# Mutating a minibinder against a 2'-5' RNA ligase family protein

The target was a 2'-5' RNA ligase family protein from Bacillota.

Target sequence: MDVFLVARPQGRLLGMALEVQEALNRRYKLYDHTLPPLHLTLARITAGDDVNFTRAIECIGRVVSRTSPFNIEARGYLRFGAPHLAVGIAVLAKEPLVSLREALAMELKEQMVNVNSQEWRPHITLVSATFSNSSWGEAEWLSAYDCALEFPLVAECPVSELELWYPEYVPQVKSLAGFTLGVGRKQGRDTPQQ

Starting binder: MMPALRKWAIFRSKQIFREAKSREEALEKMKGFYRAVALATPKEELESDFRELALQAAREIGRSLEETAALLEELFAEVRAEER

This is the structural model for those sequences.
């Protein structure tokens, strides 16, 4: 079983993301009912069994509790080709987001999928072929990206909580566990960077 | 038991109770889950926390609390016997 460690966009970023997502869905008629819930994925975790999942939760809890709340910066859009054919909001891969993901990778090891941080493109998916109707193809995907560019987007968003999501919860989220940043015993202060 | 693990314990217990096709299957799966949770829970808290959370799961899905409590006590007795 794979699960996703995510942050939910909030405030102005959420409002802007919903506006673009709704516009894209309306123009391309991608989803019949509920839009995919907006989220930034920090990690995809292969749990396998209850022992491995319990260990994963413990590891995430340790990392998250010692990490101070921080802001992410969203700027513009990106796209991912087949098989996903996705359009999303680009999130800048900068500190402390990158260090948090690296700490998770070190603690979770083989359980975390796609651990190479140099290839990680943090994003908030707006639309994709996943769970869409069957009319979504490459032409629609490229057109949707161009359409998204008509909505200028630069925003910051606080991150103070993370959640584990079950992958089959779309259109309805199934949150398996929650983690609050900075509740660790060492005054919420992170280890100094080099 | 850490807060994140408590939420998972309720969620997973509900899933096991819904999917089990017999009392014996529920006992077997809940015992396996109990052993997994034990790896991250202090021994002195383990039985009481697990009982509380499994009963909460049963309450949320409308499962008999009396039957669930009896199943859990049988589970704990079996685990103690196997750990000698």
């Amino acid at each position: 079983m794979d699960v996703f460690l995510v942050a939910r966009p909030q405030g102005r970023l959420l409002g802007m993301a919903l506006e673009v997502q709704e516009a894209l869905n309306r123009r391309y008629k991608l989803y019949d009912h509920t839009l995919p819930p907006l989220h930034l994925t920090l990690a995809r975790i292969t749990a396998g069994d209850d022992v491995n999942f319990t260990r994963a939760i413990e590891c995430i809890g340790r990392v998250v509790s010692r990490t101070s709340p921080f802001n992410i910066e969203a700027r513009g859009y990106l796209r991912f080709g087949a098989p996903h054919l996705a359009v999303g909001i680009a999130v800048l891969a900068k500190e402390p987001l990158v260090s948090l993901r690296e700490a998770l990778a070190m603690e979770l090891k083989e359980q975390m999928v796609n651990v190479n941080s140099q290839e990680w493109r943090p994003h908030i998916t707006l639309v994709s072929a996943t769970f869409s109707n069957s009319s979504w193809g490459e032409a629609e995907w490229l057109s949707a990206y161009d359409c998204a560019l008509e909505f200028p987007l630069v925003a910051e968003c606080p991150v103070s909580e993370l959640e584990l999501w079950y992958p089959e919860y779309v259109p309805q989220v199934k949150s398996l566990a929650g983690f609050t940043l900075g509740v660790g015993r060492k005054q919420g202060r992170d280890t100094p960077q080099q | 038991m850490m807060p994140a693990l408590r939420k998972w314990a309720i969620f997973r217990s509900k899933q096991i109770f819904r999917e089990a096709k017999s009392r014996e299957e529920a006992l077997e799966k809940m015992k396996g889950f109990y052993r997994a949770v034990a790896l991250a829970t202090p021994k002195e808290e383990l039985e009481s926390d697990f009982r509380e959370l499994a009963l909460q799961a049963a309450r949320e899905i409308g499962r008999s609390l009396e039957e669930t409590a009896a199943l859990l006590e049988e589970l704990f007795a079996e685990v103690r016997a196997e750990e000698r």

All structures and binding effects here were predicted, not measured, and may be mistaken.

## M2F, L5F and K7S

Relative to the parent sequence, this mutant was predicted to be highly detrimental to binding. In the parent, binder Met2 and Leu5 lay against Glu58 and Thr54 on a target helix. Binder Lys7 hydrogen-bonded to Ser175 and touched Leu176 and Ala177 on a target strand. Serine may have been too short to reach that strand, but the mutant could not be placed reliably, so the cause was uncertain. The parent was kept.

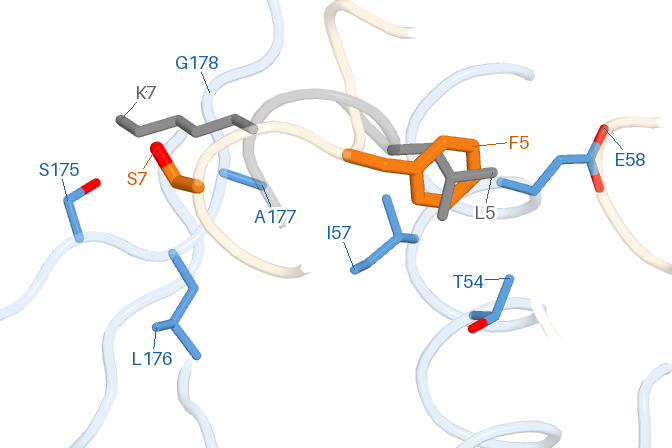
K7S and L5F near target Thr54 and Ser175 to Gly178, with old side chains gray, new ones orange and target residues blue. Only one of the repeated predictions is pictured each time, with dashes for its possible hydrogen bonds; only those that persist from model to model count as bonds in the text.

## K29G, F33V and L39R

These mutations left the binder's modelled hold on the target looser, and were dropped. Binder Val33 only grazed target Asp50, where Phe33 had rested. Arg39 kept leucine's contact with target Val51 but brought a positive charge near target Arg55, probably a repulsion. Position 29 had no lasting contact either way. New contacts from binder Met2 and the Ala36 backbone evidently did not compensate.

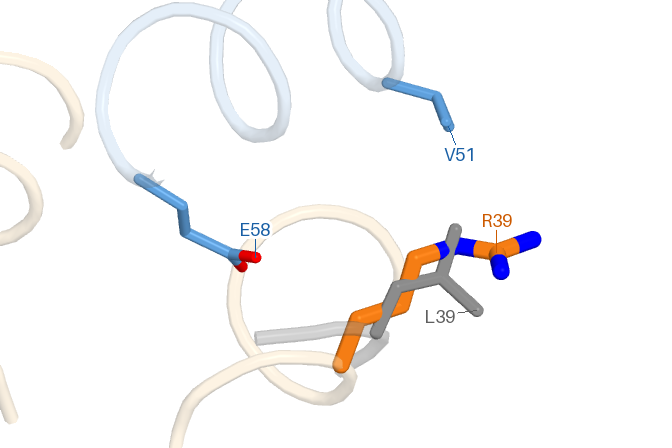
L39R with target Val51 and Glu58.

## F11P, F33M and A40E

The predicted effect here was strongly unfavorable, with no dependable binding mode, so the parent stayed. Binder Phe11 had touched target Leu176, Phe33 had met Asp50, and Ala40 had sat against Glu58. Proline tends to break helices, and Glu40 would face another acid. Either could have contributed.

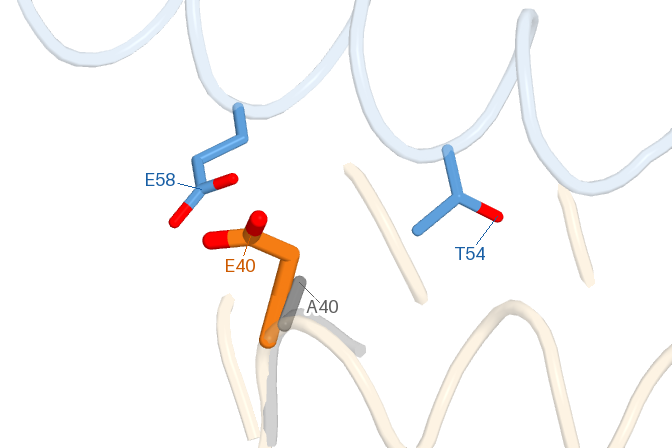
A40E overlaid on the parent's pose, with target Thr54 and Glu58.

## K7F, R12Q and V37L

This combination was likely to be very harmful to binding and was discarded. Phenylalanine could not make binder Lys7's hydrogen bond to target Ser175, and neutral glutamine could not replace Arg12's salt bridge to target Asp50. Binder Val37 had only brushed target Thr54. Losing polar anchors was a plausible explanation, though the mutant's position was unresolved.

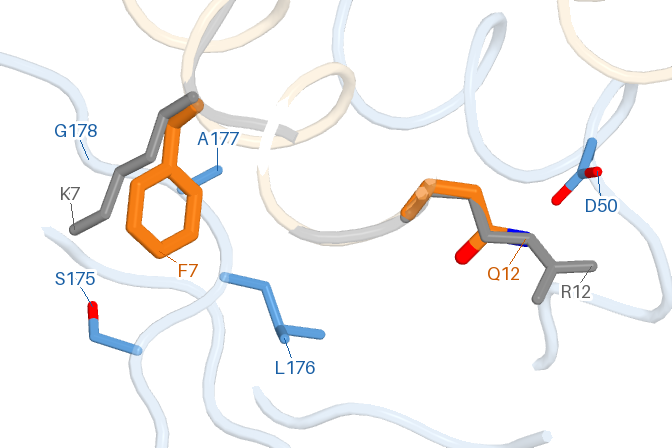
K7F and R12Q overlaid on the parent's pose, with target Asp50 and Ser175 to Gly178.

## L5V, F11K and L39V

The computed grip became much weaker, with no trustworthy arrangement, and the parent remained. Binder Leu5 and Leu39 had reached target Thr54 and Val51. Valine is shorter and less suited to helices, while lysine put a charge where binder Phe11 had covered the nonpolar target Leu176.

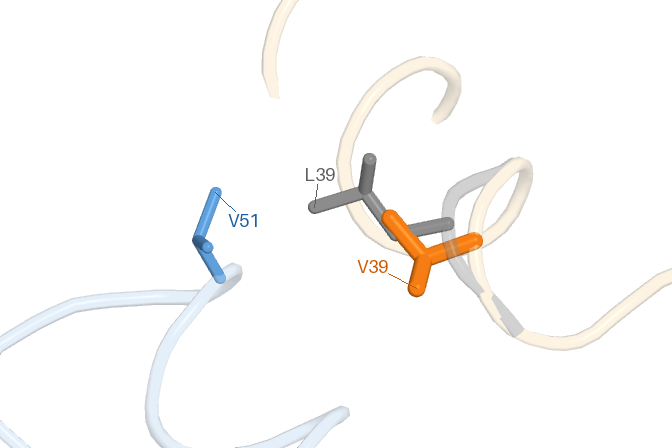
L39V overlaid on the parent's pose, with target Val51.

## L5Y, F11R and F33Y

For binding, the forecast was markedly unfavorable, and the mutant was set aside without a credible docking. Each mutation added polarity at a nonpolar binder side chain: Leu5 against target Thr54, Phe11 against Leu176 and Phe33 against Asp50. Burying hydroxyls or a charge can be costly without suitable partners.

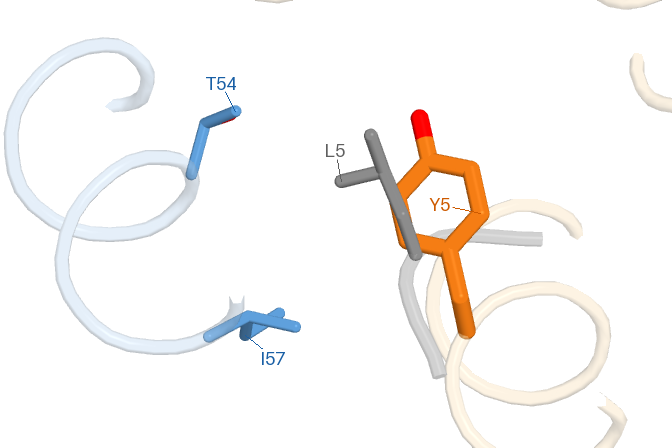
L5Y overlaid on the parent's pose, with target Thr54 and Ile57.

## M2L, A4Y and A40N

These mutations were expected to be detrimental to binding and were not retained. Binder Tyr4 kept alanine's contact with target Phe179 and also reached Ile57, Glu58 and Gly61, while Trp8 gained a hydrogen bond to Thr54. However, binder Leu2 lost methionine's contact with Glu58, and Leu5 lost Thr54. Asn40 still met Glu58. The larger ring may have shifted its neighbors, so added contacts need not mean a better fit.

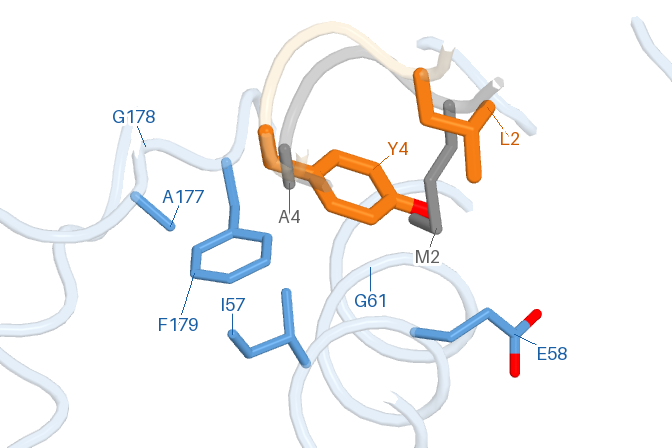
A4Y and M2L with target Ile57, Glu58, Gly61 and Phe179.

## A4M, L5M and F11Y

This set left the predicted hold far looser, and the parent stood. Binder Ala4, Leu5 and Phe11 had contacted target Phe179, Thr54 and Leu176, respectively. Methionine might have crowded position 4, or tyrosine's hydroxyl might have fitted poorly at 11, but no reliable complex emerged to tell.

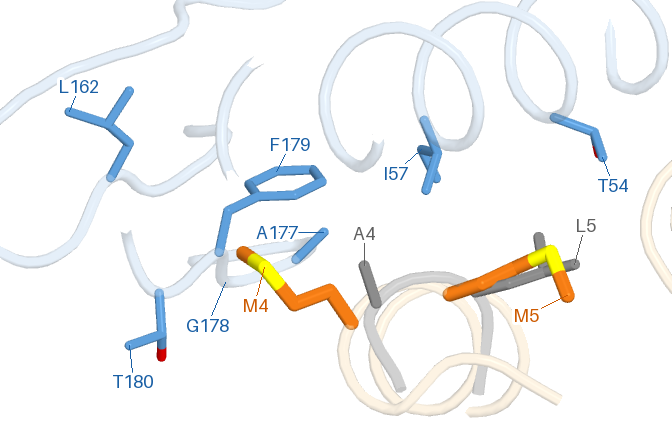
A4M and L5M overlaid on the parent's pose, with target Thr54, Ile57 and Phe179.

## K7R, F33Y and A36L

The modelled result was sharply unfavorable, with the binder's placement unclear, and the mutant was dropped. Binder Ala36 had nestled against target Asp50 and Val51, with Phe33 also on Asp50, so enlarging both may have pushed the helices apart. Arg7 preserved lysine's charge, though perhaps not the geometry of its bond to target Ser175.

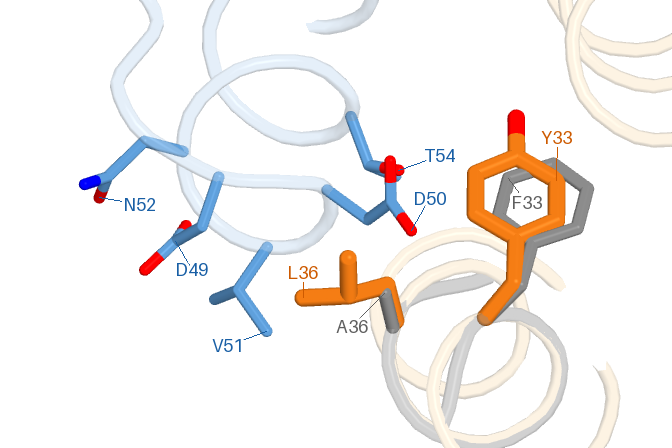
A36L and F33Y overlaid on the parent's pose, with target Asp50, Val51 and Thr54.

## A4V, W8Y and E19R

Compared with the parent, which was kept, this mutant was likely to bind much less well. Binder Trp8 had lain among target Phe53, Ile57 and Leu176, a greasy patch that may not suit tyrosine's hydroxyl. Valine added branching where binder Ala4 met target Phe179, and Glu19 had no persistent contact. No convincing complex was found.

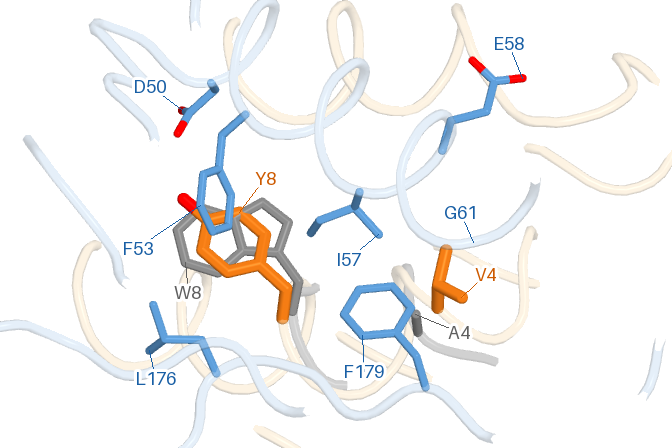
W8Y and A4V overlaid on the parent's pose, with target Phe53, Ile57, Leu176 and Phe179.

## M2G, R12Y and F33M

The expected hold slackened greatly, leaving no secure placement, and the parent stayed. Glycine removed the binder side chain that had touched target Glu58. Both other mutations affected partners of target Asp50: tyrosine gave up Arg12's salt bridge, and flexible methionine replaced the Phe33 ring.

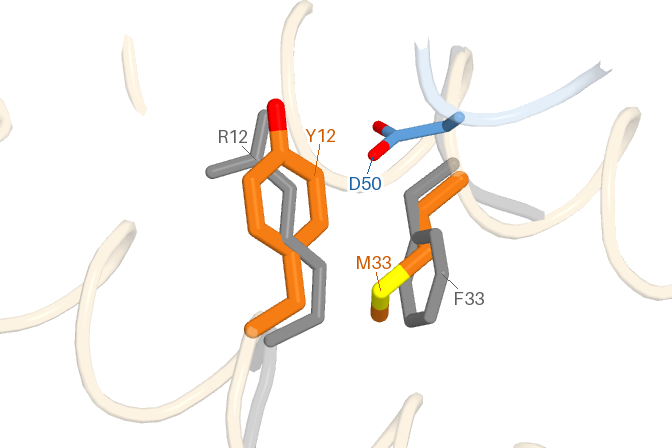
R12Y and F33M overlaid on the parent's pose, with target Asp50.

## W8Q, F11Y and R12F

The prediction was heavily unfavorable, and these mutations were discarded with their contacts undetermined. They ran against the chemistry of the site, which probably mattered. Binder positions 8 and 11 became more polar beside target Leu176, while position 12 lost the charge that complemented target Asp50.

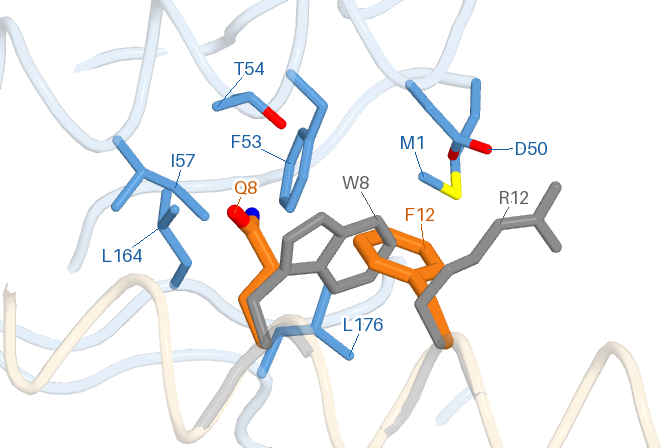
W8Q and R12F overlaid on the parent's pose, with target Asp50, Phe53, Ile57 and Leu176.

## K7Q, W8F and L53N

Relative to the parent sequence, this mutant was predicted to be beneficial for binding. Binder Gln7 stayed against target Ala177 and traded lysine's hydrogen bond with Ser175 for one to the Gly178 backbone. Phe8 kept tryptophan's contacts with target Phe53 and Ile57, and its backbone now hydrogen-bonded to that of Leu176. Binder position 53 had no stable target contact before or after, and Leu5 lost target Thr54.

The smaller, nonpolar ring may have let the binder settle against the strand's backbone, though no mutation was tested alone. This mutant became the parent sequence.

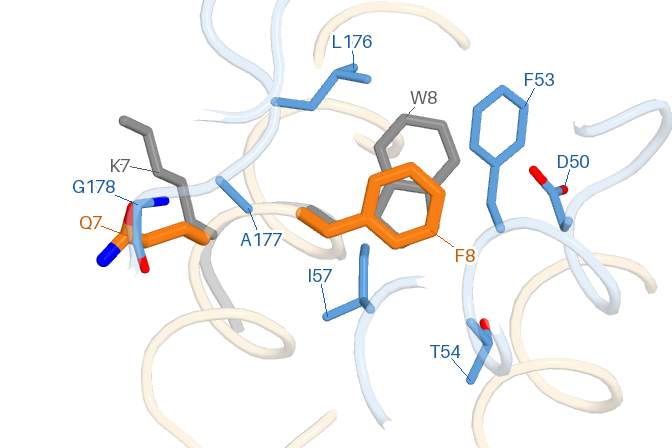
W8F and K7Q with target Phe53, Ile57 and Leu176 to Gly178.

## M2L, F8L and A40K

These mutations left the predicted hold much looser than the new parent's, and were dropped. Binder Met2 had only skimmed the target, whereas Phe8 had pressed against Phe53 and Ile57, a space leucine may have underfilled. Lys40 offered an opposite charge to target Glu58 but was much bulkier than alanine. Without a dependable complex, these effects could not be separated.

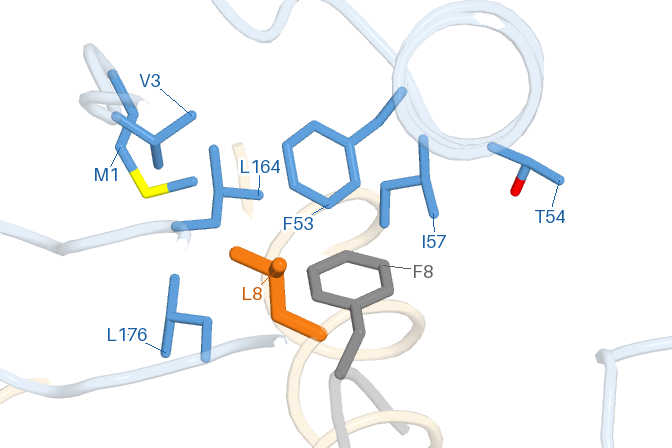
F8L with target Phe53, Ile57 and Leu176.

## K29S, F33L and Q56R

The computed effect on binding was favorable, and all three mutations were carried forward. Binder Leu33 kept phenylalanine's contact with target Asp50, while positions 29 and 56 had no lasting target contact before or after. Elsewhere, binder Leu5 regained target Thr54 and added Ile57, and Phe8 reached Asp50. Leucine may have allowed closer seating while retaining the reach that valine lacked, but the other mutations could also have contributed.

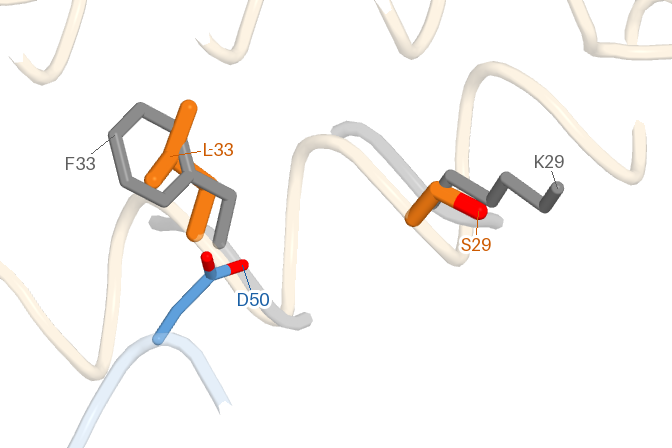
F33L and K29S with target Asp50.

## The final design

The best design combined K7Q, W8F, K29S, F33L, L53N and Q56R. It was predicted to bind far better than the starting binder, with a confidently modelled interface.

Final sequence: MMPALRQFAIFRSKQIFREAKSREEALESMKGLYRAVALATPKEELESDFRENALRAAREIGRSLEETAALLEELFAEVRAEER

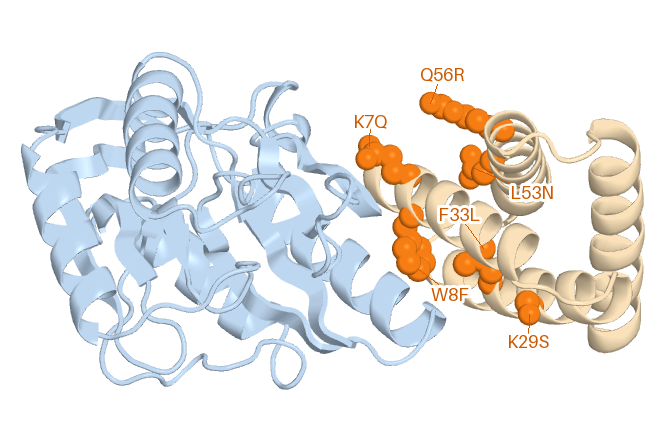
The final complex, with the target pale blue, the binder pale orange and side chains that differ from the start as orange spheres.

## What this target wants from a binder

The predictions favored a nonpolar core spanning the target's helix and strand. Binder Phe8 lay against target Phe53 and Ile57, Leu5 against Thr54 and Ile57, and Phe11 against Lys174 and Leu176, with Met2 also reaching Ile57. Medium-sized nonpolar side chains suited binder positions 33 and 39, with leucines meeting target Asp50 and Val51. Small alanines fitted at 4, 36 and 40, facing target Phe179, Asp50 with Val51, and Glu58, respectively.

The favored polar contacts were binder Arg12's salt bridge to target Asp50, Gln7's hydrogen bond to the Gly178 backbone, and the backbone bond between binder Phe8 and target Leu176.

The predictions argued against polar side chains at binder positions 8 and 11, removing the charge at 12, enlarging the alanines, and placing like charges near target Arg55 or Glu58. Because mutations always came in groups, each of these preferences remained an inference.